Designing a minibinder against a DUF4926 domain-containing protein

This site asks a binder to cover exposed nonpolar surface while also accommodating the polar groups around it. The target is a DUF4926 domain-containing protein from Methylobacterium sp. yr668, and its strands and loops put methionine, leucine and valine close to a histidine and to charges of both signs. The binder has 88 residues and meets it mainly through helices 1 and 4.

Target sequence: MAARLQFKTTPTKRRVVKGVGTGSKALPEHSMVRLKRSLDLGDGRHMPAGSLGAIVFVHGGGAAYEVEFAKPTHAVVTVPAAGVARAIVAG

Starting binder: SLSPEEIEEAKEILALRADYIAERFPDLAEIMAKVKPALLGGGSSKKEIVEALVKQIESAKKENLPEPDAKALKTFLENVKEIFKASN

Backbone model:
Amino acid sequence: MAARLQFKTTPTKRRVVKGVGTGSKALPEHSMVRLKRSLDLGDGRHMPAGSLGAIVFVHGGGAAYEVEFAKPTHAVVTVPAAGVARAIVAG
Amino acid sequence: SLSPEEIEEAKEILALRADYIAERFPDLAEIMAKVKPALLGGGSSKKEIVEALVKQIESAKKENLPEPDAKALKTFLENVKEIFKASN
Repeated sequence: MAARLQFKTTPTKRRVVKGVGTGSKALPEHSMVRLKRSLDLGDGRHMPAGSLGAIVFVHGGGAAYEVEFAKPTHAVVTVPAAGVARAIVAG
Repeated sequence: SLSPEEIEEAKEILALRADYIAERFPDLAEIMAKVKPALLGGGSSKKEIVEALVKQIESAKKENLPEPDAKALKTFLENVKEIFKASN
């Protein structure tokens, strides 16, 4: 995948463009996020949808994140950008 | 917005981030040691801690902190401020 990396969401392919795609939407390291869908951790455990975490590393300019969760278990998981939403601490 | 239970969870997550920052940036370890108790419900002056954290981050920026690290630290600061606001 050349200049633009988007997570697969549908069978419709996206046009590849240099540095235009989702660059303005990258969440910085330490951003609080909420998991949109349950994730298998690969060891029989899972991280439930709705789990709160913090970004510890930004991949591919925001295409994916390493996210640290504390509950229900401590884990650091690679999550596609489409799999998380920014969590607003104060309303 | 986060529920009261989720705010307590966010405090735990940010305390883990503070530990990482202290390890990654030893010059910030002293202020991170103050931030953690304030996050977790200590009776510390939250305003004074925020002011000190701002000054420490600005000092680190003047000492050749790379821009991505400065942006990350500013994001951490904003999270701390939001938790302090939500906690009281």

Every structure and binding effect here is a computed guess, presumably reasonable, and none has been measured. Each variant is built on and compared with the template, meaning the best design so far. Substitutions always refer to the binder.

The first variant is I13M/R17N, in helix 1. I13 lies against target M32, L52, G53 and A54, while R17 touches target H30, A54 and V56 and forms a salt bridge with E68. With I13M/R17N, predicted binding weakens sharply. M13 loses A54, N17 keeps only H30, and the salt bridge from binder E12 to target K71 disappears. Asparagine is probably too short to replace arginine here, though the two substitutions cannot be judged separately.

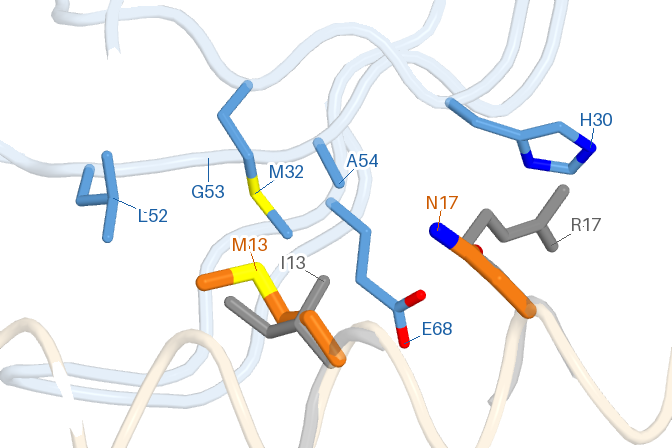
I13M/R17N, with old side chains in gray, new ones in orange, and target H30, M32, L52, G53, A54 and E68 in blue. These views use one predicted model apiece and draw its polar contacts as dashes; some don't hold up in repeat predictions, and the text doesn't count them.

E6Q/K71A changes E6 in helix 1, which pairs with target R34, and the binder's K71 in helix 4, which rests on target P28. Against the target, this makes for a far worse predicted binder. Q6 hydrogen bonds to R34, and A71 has no lasting contact. Binder I83 leaves target V89, although binder R17 gains polar contacts with target E29 and H30. Losing a charge pair along with some nonpolar contact may explain the drop.

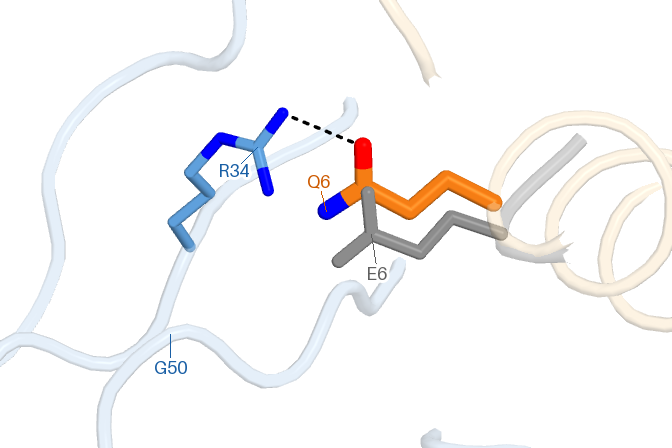
E6Q beside target R34 and G50.

L14K puts a charge in place of a helix 1 leucine that touches target M32. Owing to L14K, the modelled complex weakens greatly. No reliable binding arrangement emerges, so there are no new contacts to read. A likely reason is that lysine pays heavily to shed water beside a nonpolar methionine.

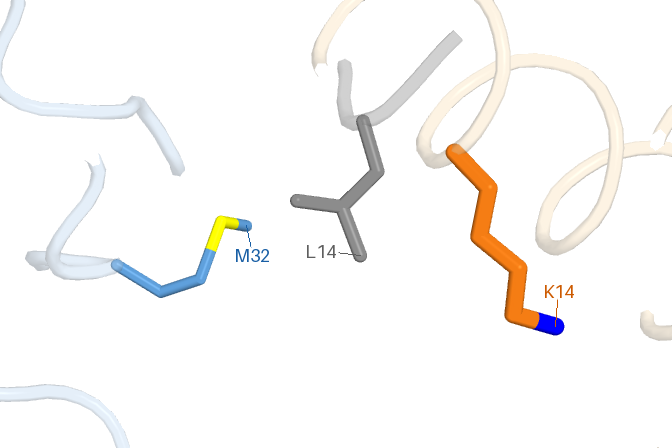
L14K overlaid on the template's pose, near target M32.

I13F/K71D enlarges the residue over target M32, L52, G53 and A54 and reverses the charge next to target P28. With this pair, predicted binding holds about steady, and the template stays. F13 keeps the isoleucine's partners and adds target F69 and A70, D71 still touches P28, and binder E6 reaches L52. However, binder R17 loses A54 and its salt bridge to target E68, and binder E12 loses its bridge to target K71. The extra nonpolar contact may offset those losses.

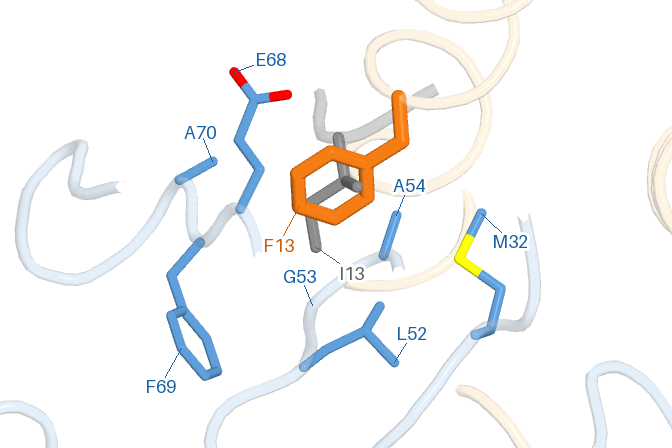
I13F among target M32, L52, G53, A54, E68, F69 and A70.

I21N replaces a helix 1 isoleucine that leans on target H30. It is predicted to make a much worse binder. N21 does hydrogen bond to H30, but such a bond competes with water and apparently cannot replace the nonpolar cover that isoleucine gives the ring.

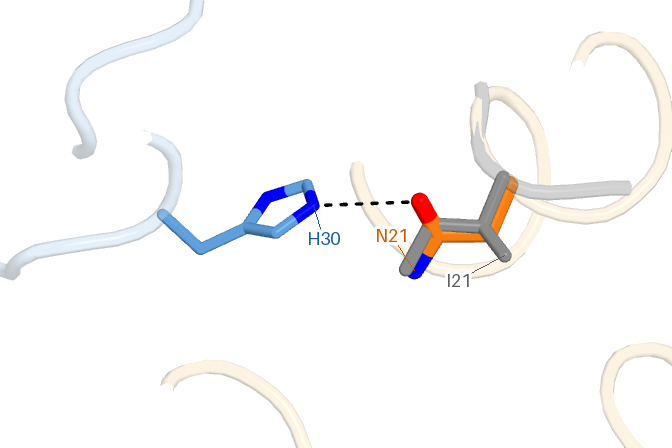
I21N next to target H30.

R17V alters only the arginine that spans target H30, A54, V56 and E68. Owing to this substitution, the computed complex becomes far weaker. The binder can no longer be placed with confidence. Valine lacks both the reach and the charge, and its branching near the backbone also suits a helix poorly.

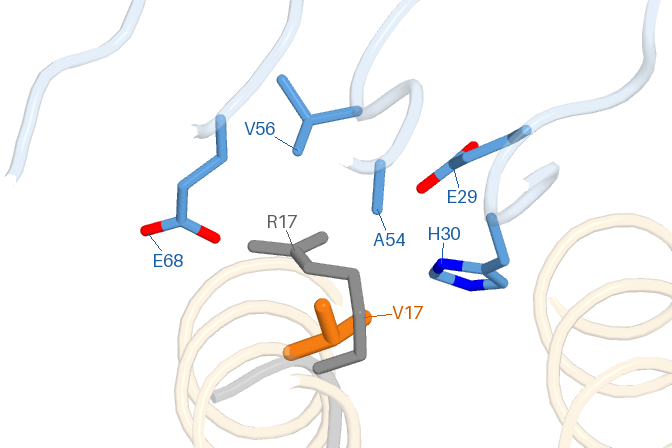
R17V overlaid on the template's pose, with target E29, H30, A54, V56 and E68.

R17D turns the same arginine, the partner of target E68, into an acid. With R17D, expected binding falls steeply. Again no trustworthy arrangement is found. A short carboxylate presumably covers little of the surface and is repelled by target E29 and E68.

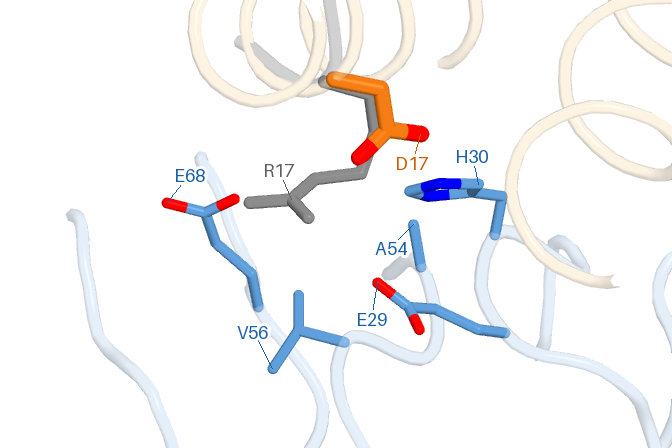
R17D overlaid on the template's pose, with target E29, H30, A54, V56 and E68.

E9F/T75S changes E9 in helix 1, which touches target K71, and T75 in helix 4, which sits against target P28, H30 and S31. The pair makes for a far poorer binder in the prediction. Its placement is too uncertain for contacts to explain why. The bulky ring, the loss of threonine's methyl group, or both could be responsible.

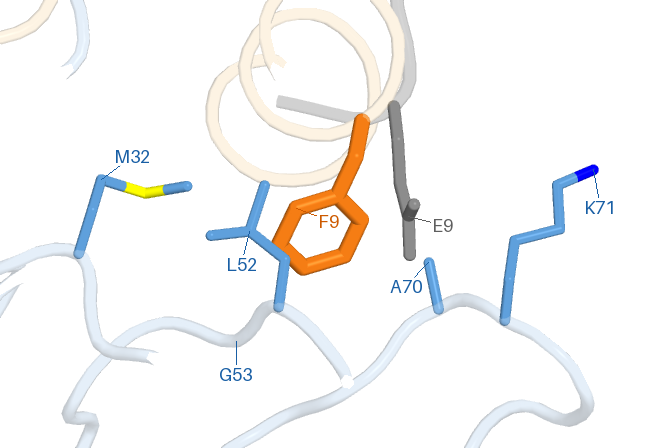
E9F overlaid on the template's pose, near target M32, L52, G53, A70 and K71.

E9T puts a small neutral residue in place of that glutamate beside target K71. Owing to E9T, the modelled complex strengthens, and this variant becomes the template. T9 keeps the contact with target K71 and adds target L52. Threonine plausibly suits the border of a nonpolar patch, offering a methyl group without bringing a charge up to the leucine.

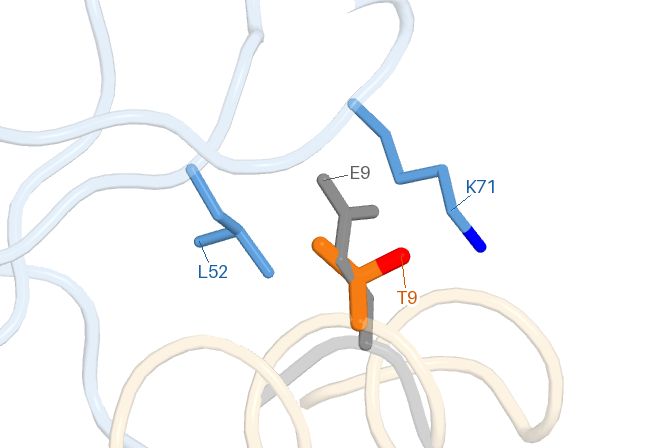
E9T with target L52 and K71.

On the E9T template, R17L swaps the arginine on target H30, A54, V56 and E68 for a helix-friendly hydrophobe. With R17L, predicted binding weakens. L17 retains H30 and A54 but misses V56 and E68. Elsewhere, binder L16 gains target A70 and H74, and binder Y20 trades H30 for a hydrogen bond to the V56 backbone. Binder L2 and T9 lose target V89 and L52, respectively. Leucine seems to replace only the nonpolar stem of arginine.

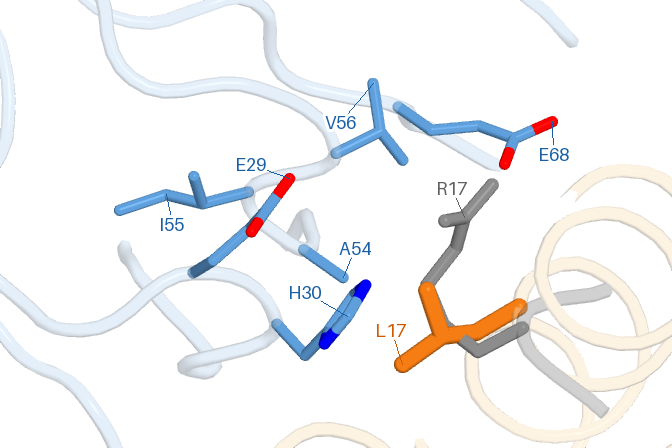
R17L facing target H30, A54, V56 and E68.

E6K/R17Q changes the binder's salt bridge partners for target R34 and E68. Against the target, it makes for a worse predicted binder. K6 hydrogen bonds to the backbone of target G50 but sits near the like charge of R34. Q17 touches target H30 and A54 and hydrogen bonds to H30 and E68, while binder R24 pairs with target E29. These new polar contacts probably repay only part of what the original charge pairs provide.

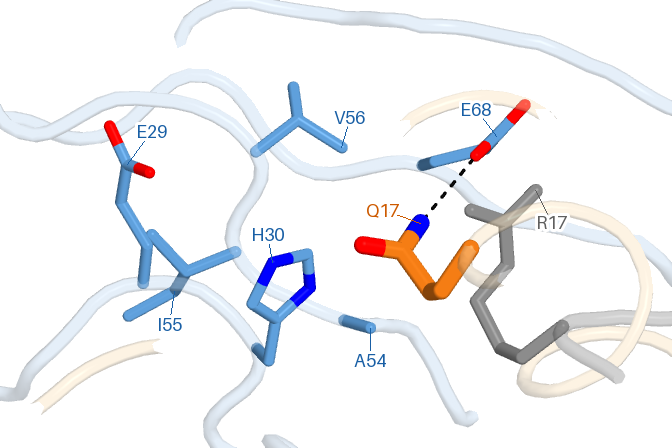
R17Q near target E29, H30, A54, V56 and E68.

I21R puts a long cation where isoleucine covers target H30. Owing to I21R, the complex is predicted to weaken severely. Yet R21 keeps H30, both it and binder R17 form salt bridges with target E29, and the backbones of binder S1 and A72 bond to target R34 and H30, respectively. The losses are binder R17 on target A54 and binder Y20 on H30. The contacts do not explain so large a drop, but together with I21N it suggests that this position needs a nonpolar side chain.

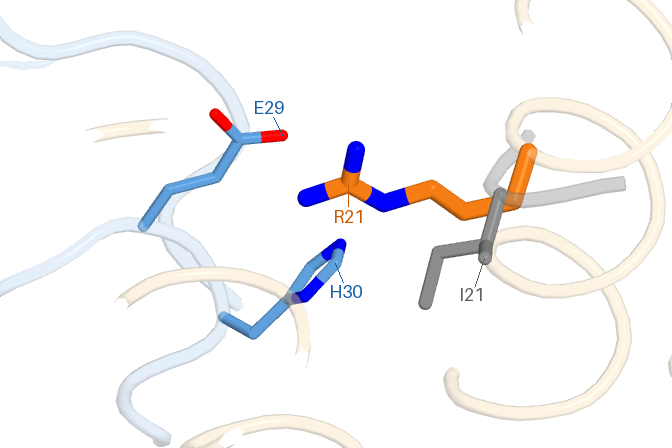
I21R beside target E29 and H30.

L16R/T75V changes L16 in helix 1, which touches target E68 in this template, and T75, now against target H30 and S31. With both substitutions, computed binding is about the same, and neither is kept. R16 touches target E68 and H74 without forming a salt bridge, V75 meets target P28 and H30, and binder T9 loses target L52. Valine preserves threonine's shape, which may be why it is tolerated.

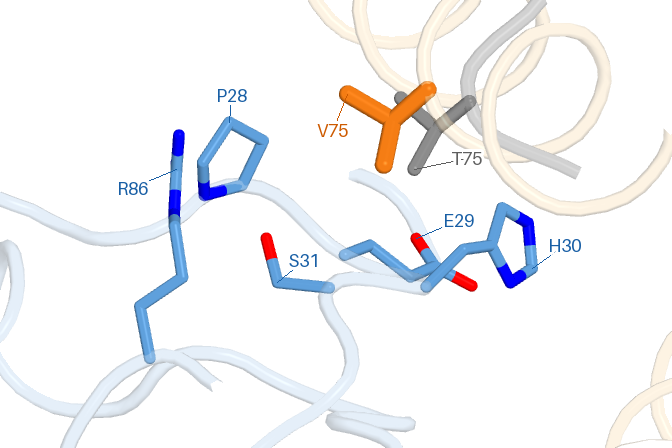
T75V with target P28, E29, H30, S31 and R86.

K71L/E82I removes charges from helix 4, where binder K71 meets target P28 and E82 meets target V89 and A90. The result is an essentially unchanged binder in the prediction, so the template stands. L71 keeps P28, I82 keeps only A90, and binder I83 loses V89. These contacts with target loops seem to gain nothing overall from greasier side chains.

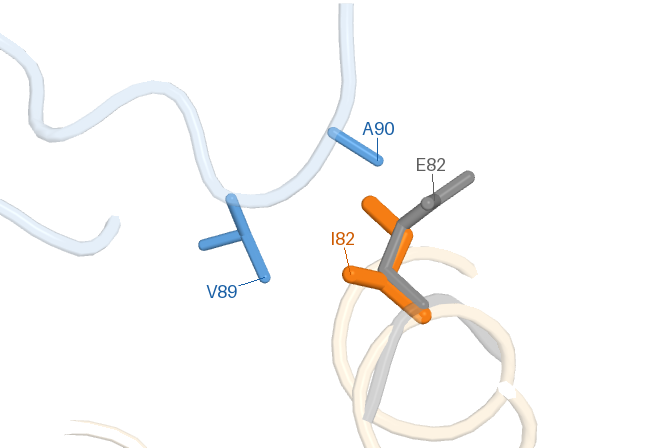
E82I next to target V89 and A90.

R17Q/Y20F replaces the arginine bridging to target E68 and removes the hydroxyl from Y20, a helix 1 neighbor of target H30. Owing to the pair, the modelled complex weakens. Q17 again touches target H30 and A54 and hydrogen bonds to H30 and E68, and binder R24 again pairs with target E29. F20 contacts target R4 instead of H30. Both glutamine variants lose ground, which points to position 17, although neither isolates it.

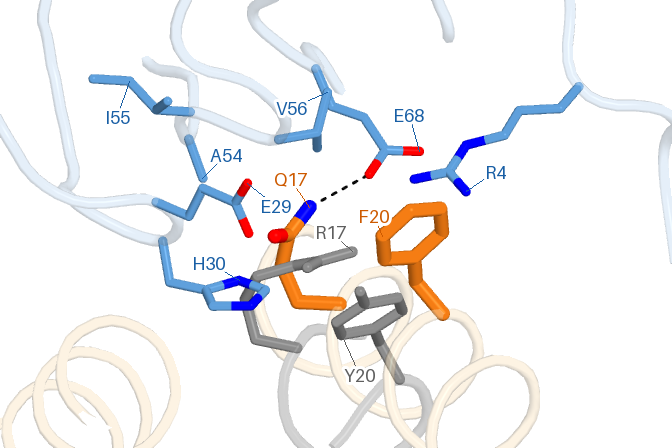
R17Q/Y20F with target R4, E29, H30, A54, V56 and E68.

T9K lengthens and charges the residue touching target L52 and K71. With T9K, expected binding declines. K9 loses L52 and touches only the target lysine, so like-charge repulsion and poorer nonpolar contact are both plausible causes.

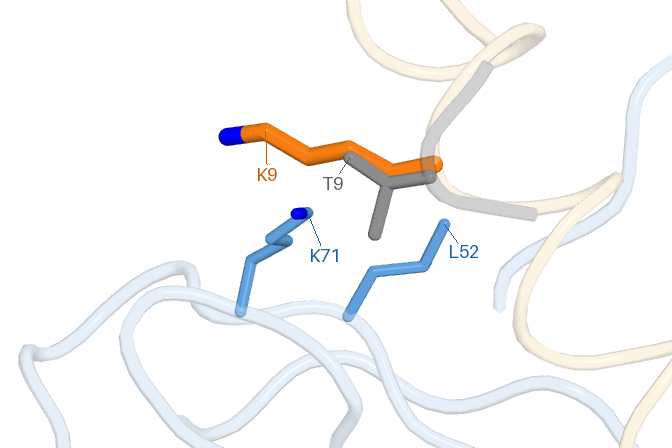
T9K with target L52 and K71.

A72Y/N79T changes helix 4, where A72 touches target E29 and N79 hydrogen bonds to the backbone of target H30. Against the target, it makes for a better predicted binder and becomes the template. Y72 lies against both E29 and H30 and bonds to H30 through its backbone, while T79 preserves the asparagine's hydrogen bond. At the binder's N terminus, the S1 backbone bonds to target R34, and L2 touches target A87 and pairs backbone to backbone with target I88. Binder T9 loses target K71, and binder I13 loses target M32 and L52. Fuller enclosure of H30 and a better anchored terminus may account for the gain, but neither substitution can be credited alone.

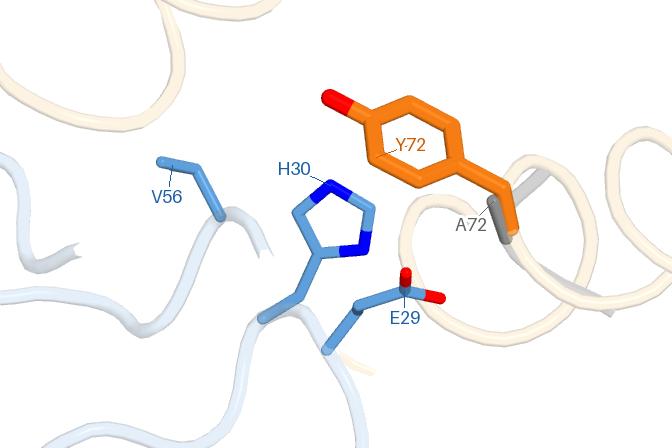
A72Y near target E29, H30 and V56.

The best design overall is therefore E9T/A72Y/N79T. It is predicted to bind far better than the starting design, and its interface is modelled with confidence.

Final binder: SLSPEEIETAKEILALRADYIAERFPDLAEIMAKVKPALLGGGSSKKEIVEALVKQIESAKKENLPEPDAKYLKTFLETVKEIFKASN

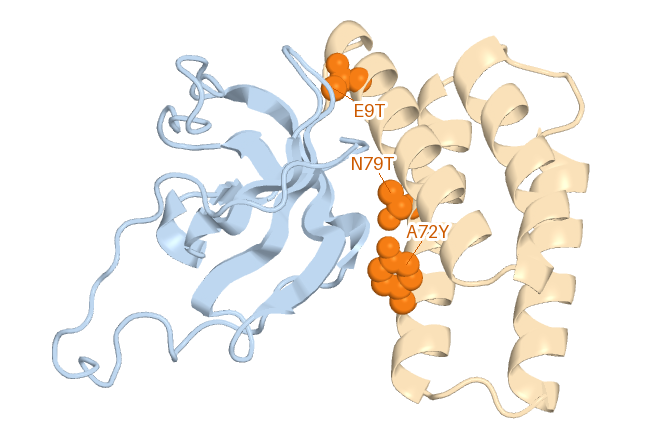
The whole final complex, with the target pale blue, the binder pale orange and the E9T/A72Y/N79T side chains as orange spheres.

The predictions favor a binder that surrounds target H30 from both helices. Helix 4 does this with aromatic Y72 and F76 and with hydrogen bonds from T75 and T79. Helix 1 supplies R17, long enough to lie across target H30 and V56 and charged to pair with E68. Every variant that replaces this arginine fares worse, yet one that keeps it and loses the salt bridge holds level, so its reach probably matters as well as its charge. Nearby position 21 is best left as isoleucine, even though it has no direct target contact in the final model.

Over target M32 and L52, the favored binder residues are uncharged: leucines at 2 and 14, alanine at 10 and a compact threonine at 9, with a sizeable hydrophobe beside them at 13. Binder L2 and I83 cover target V89, and binder E6 and E12 meet target R34 and K71 with opposite charges. Binder positions 16, 71 and 82 look more tolerant, though only paired substitutions support that. The predictions argue against shortening R17, placing lysine at 9 or 14, and trading the nonpolar residue at 21 for a polar one, even when the trade offers a new hydrogen bond or salt bridge.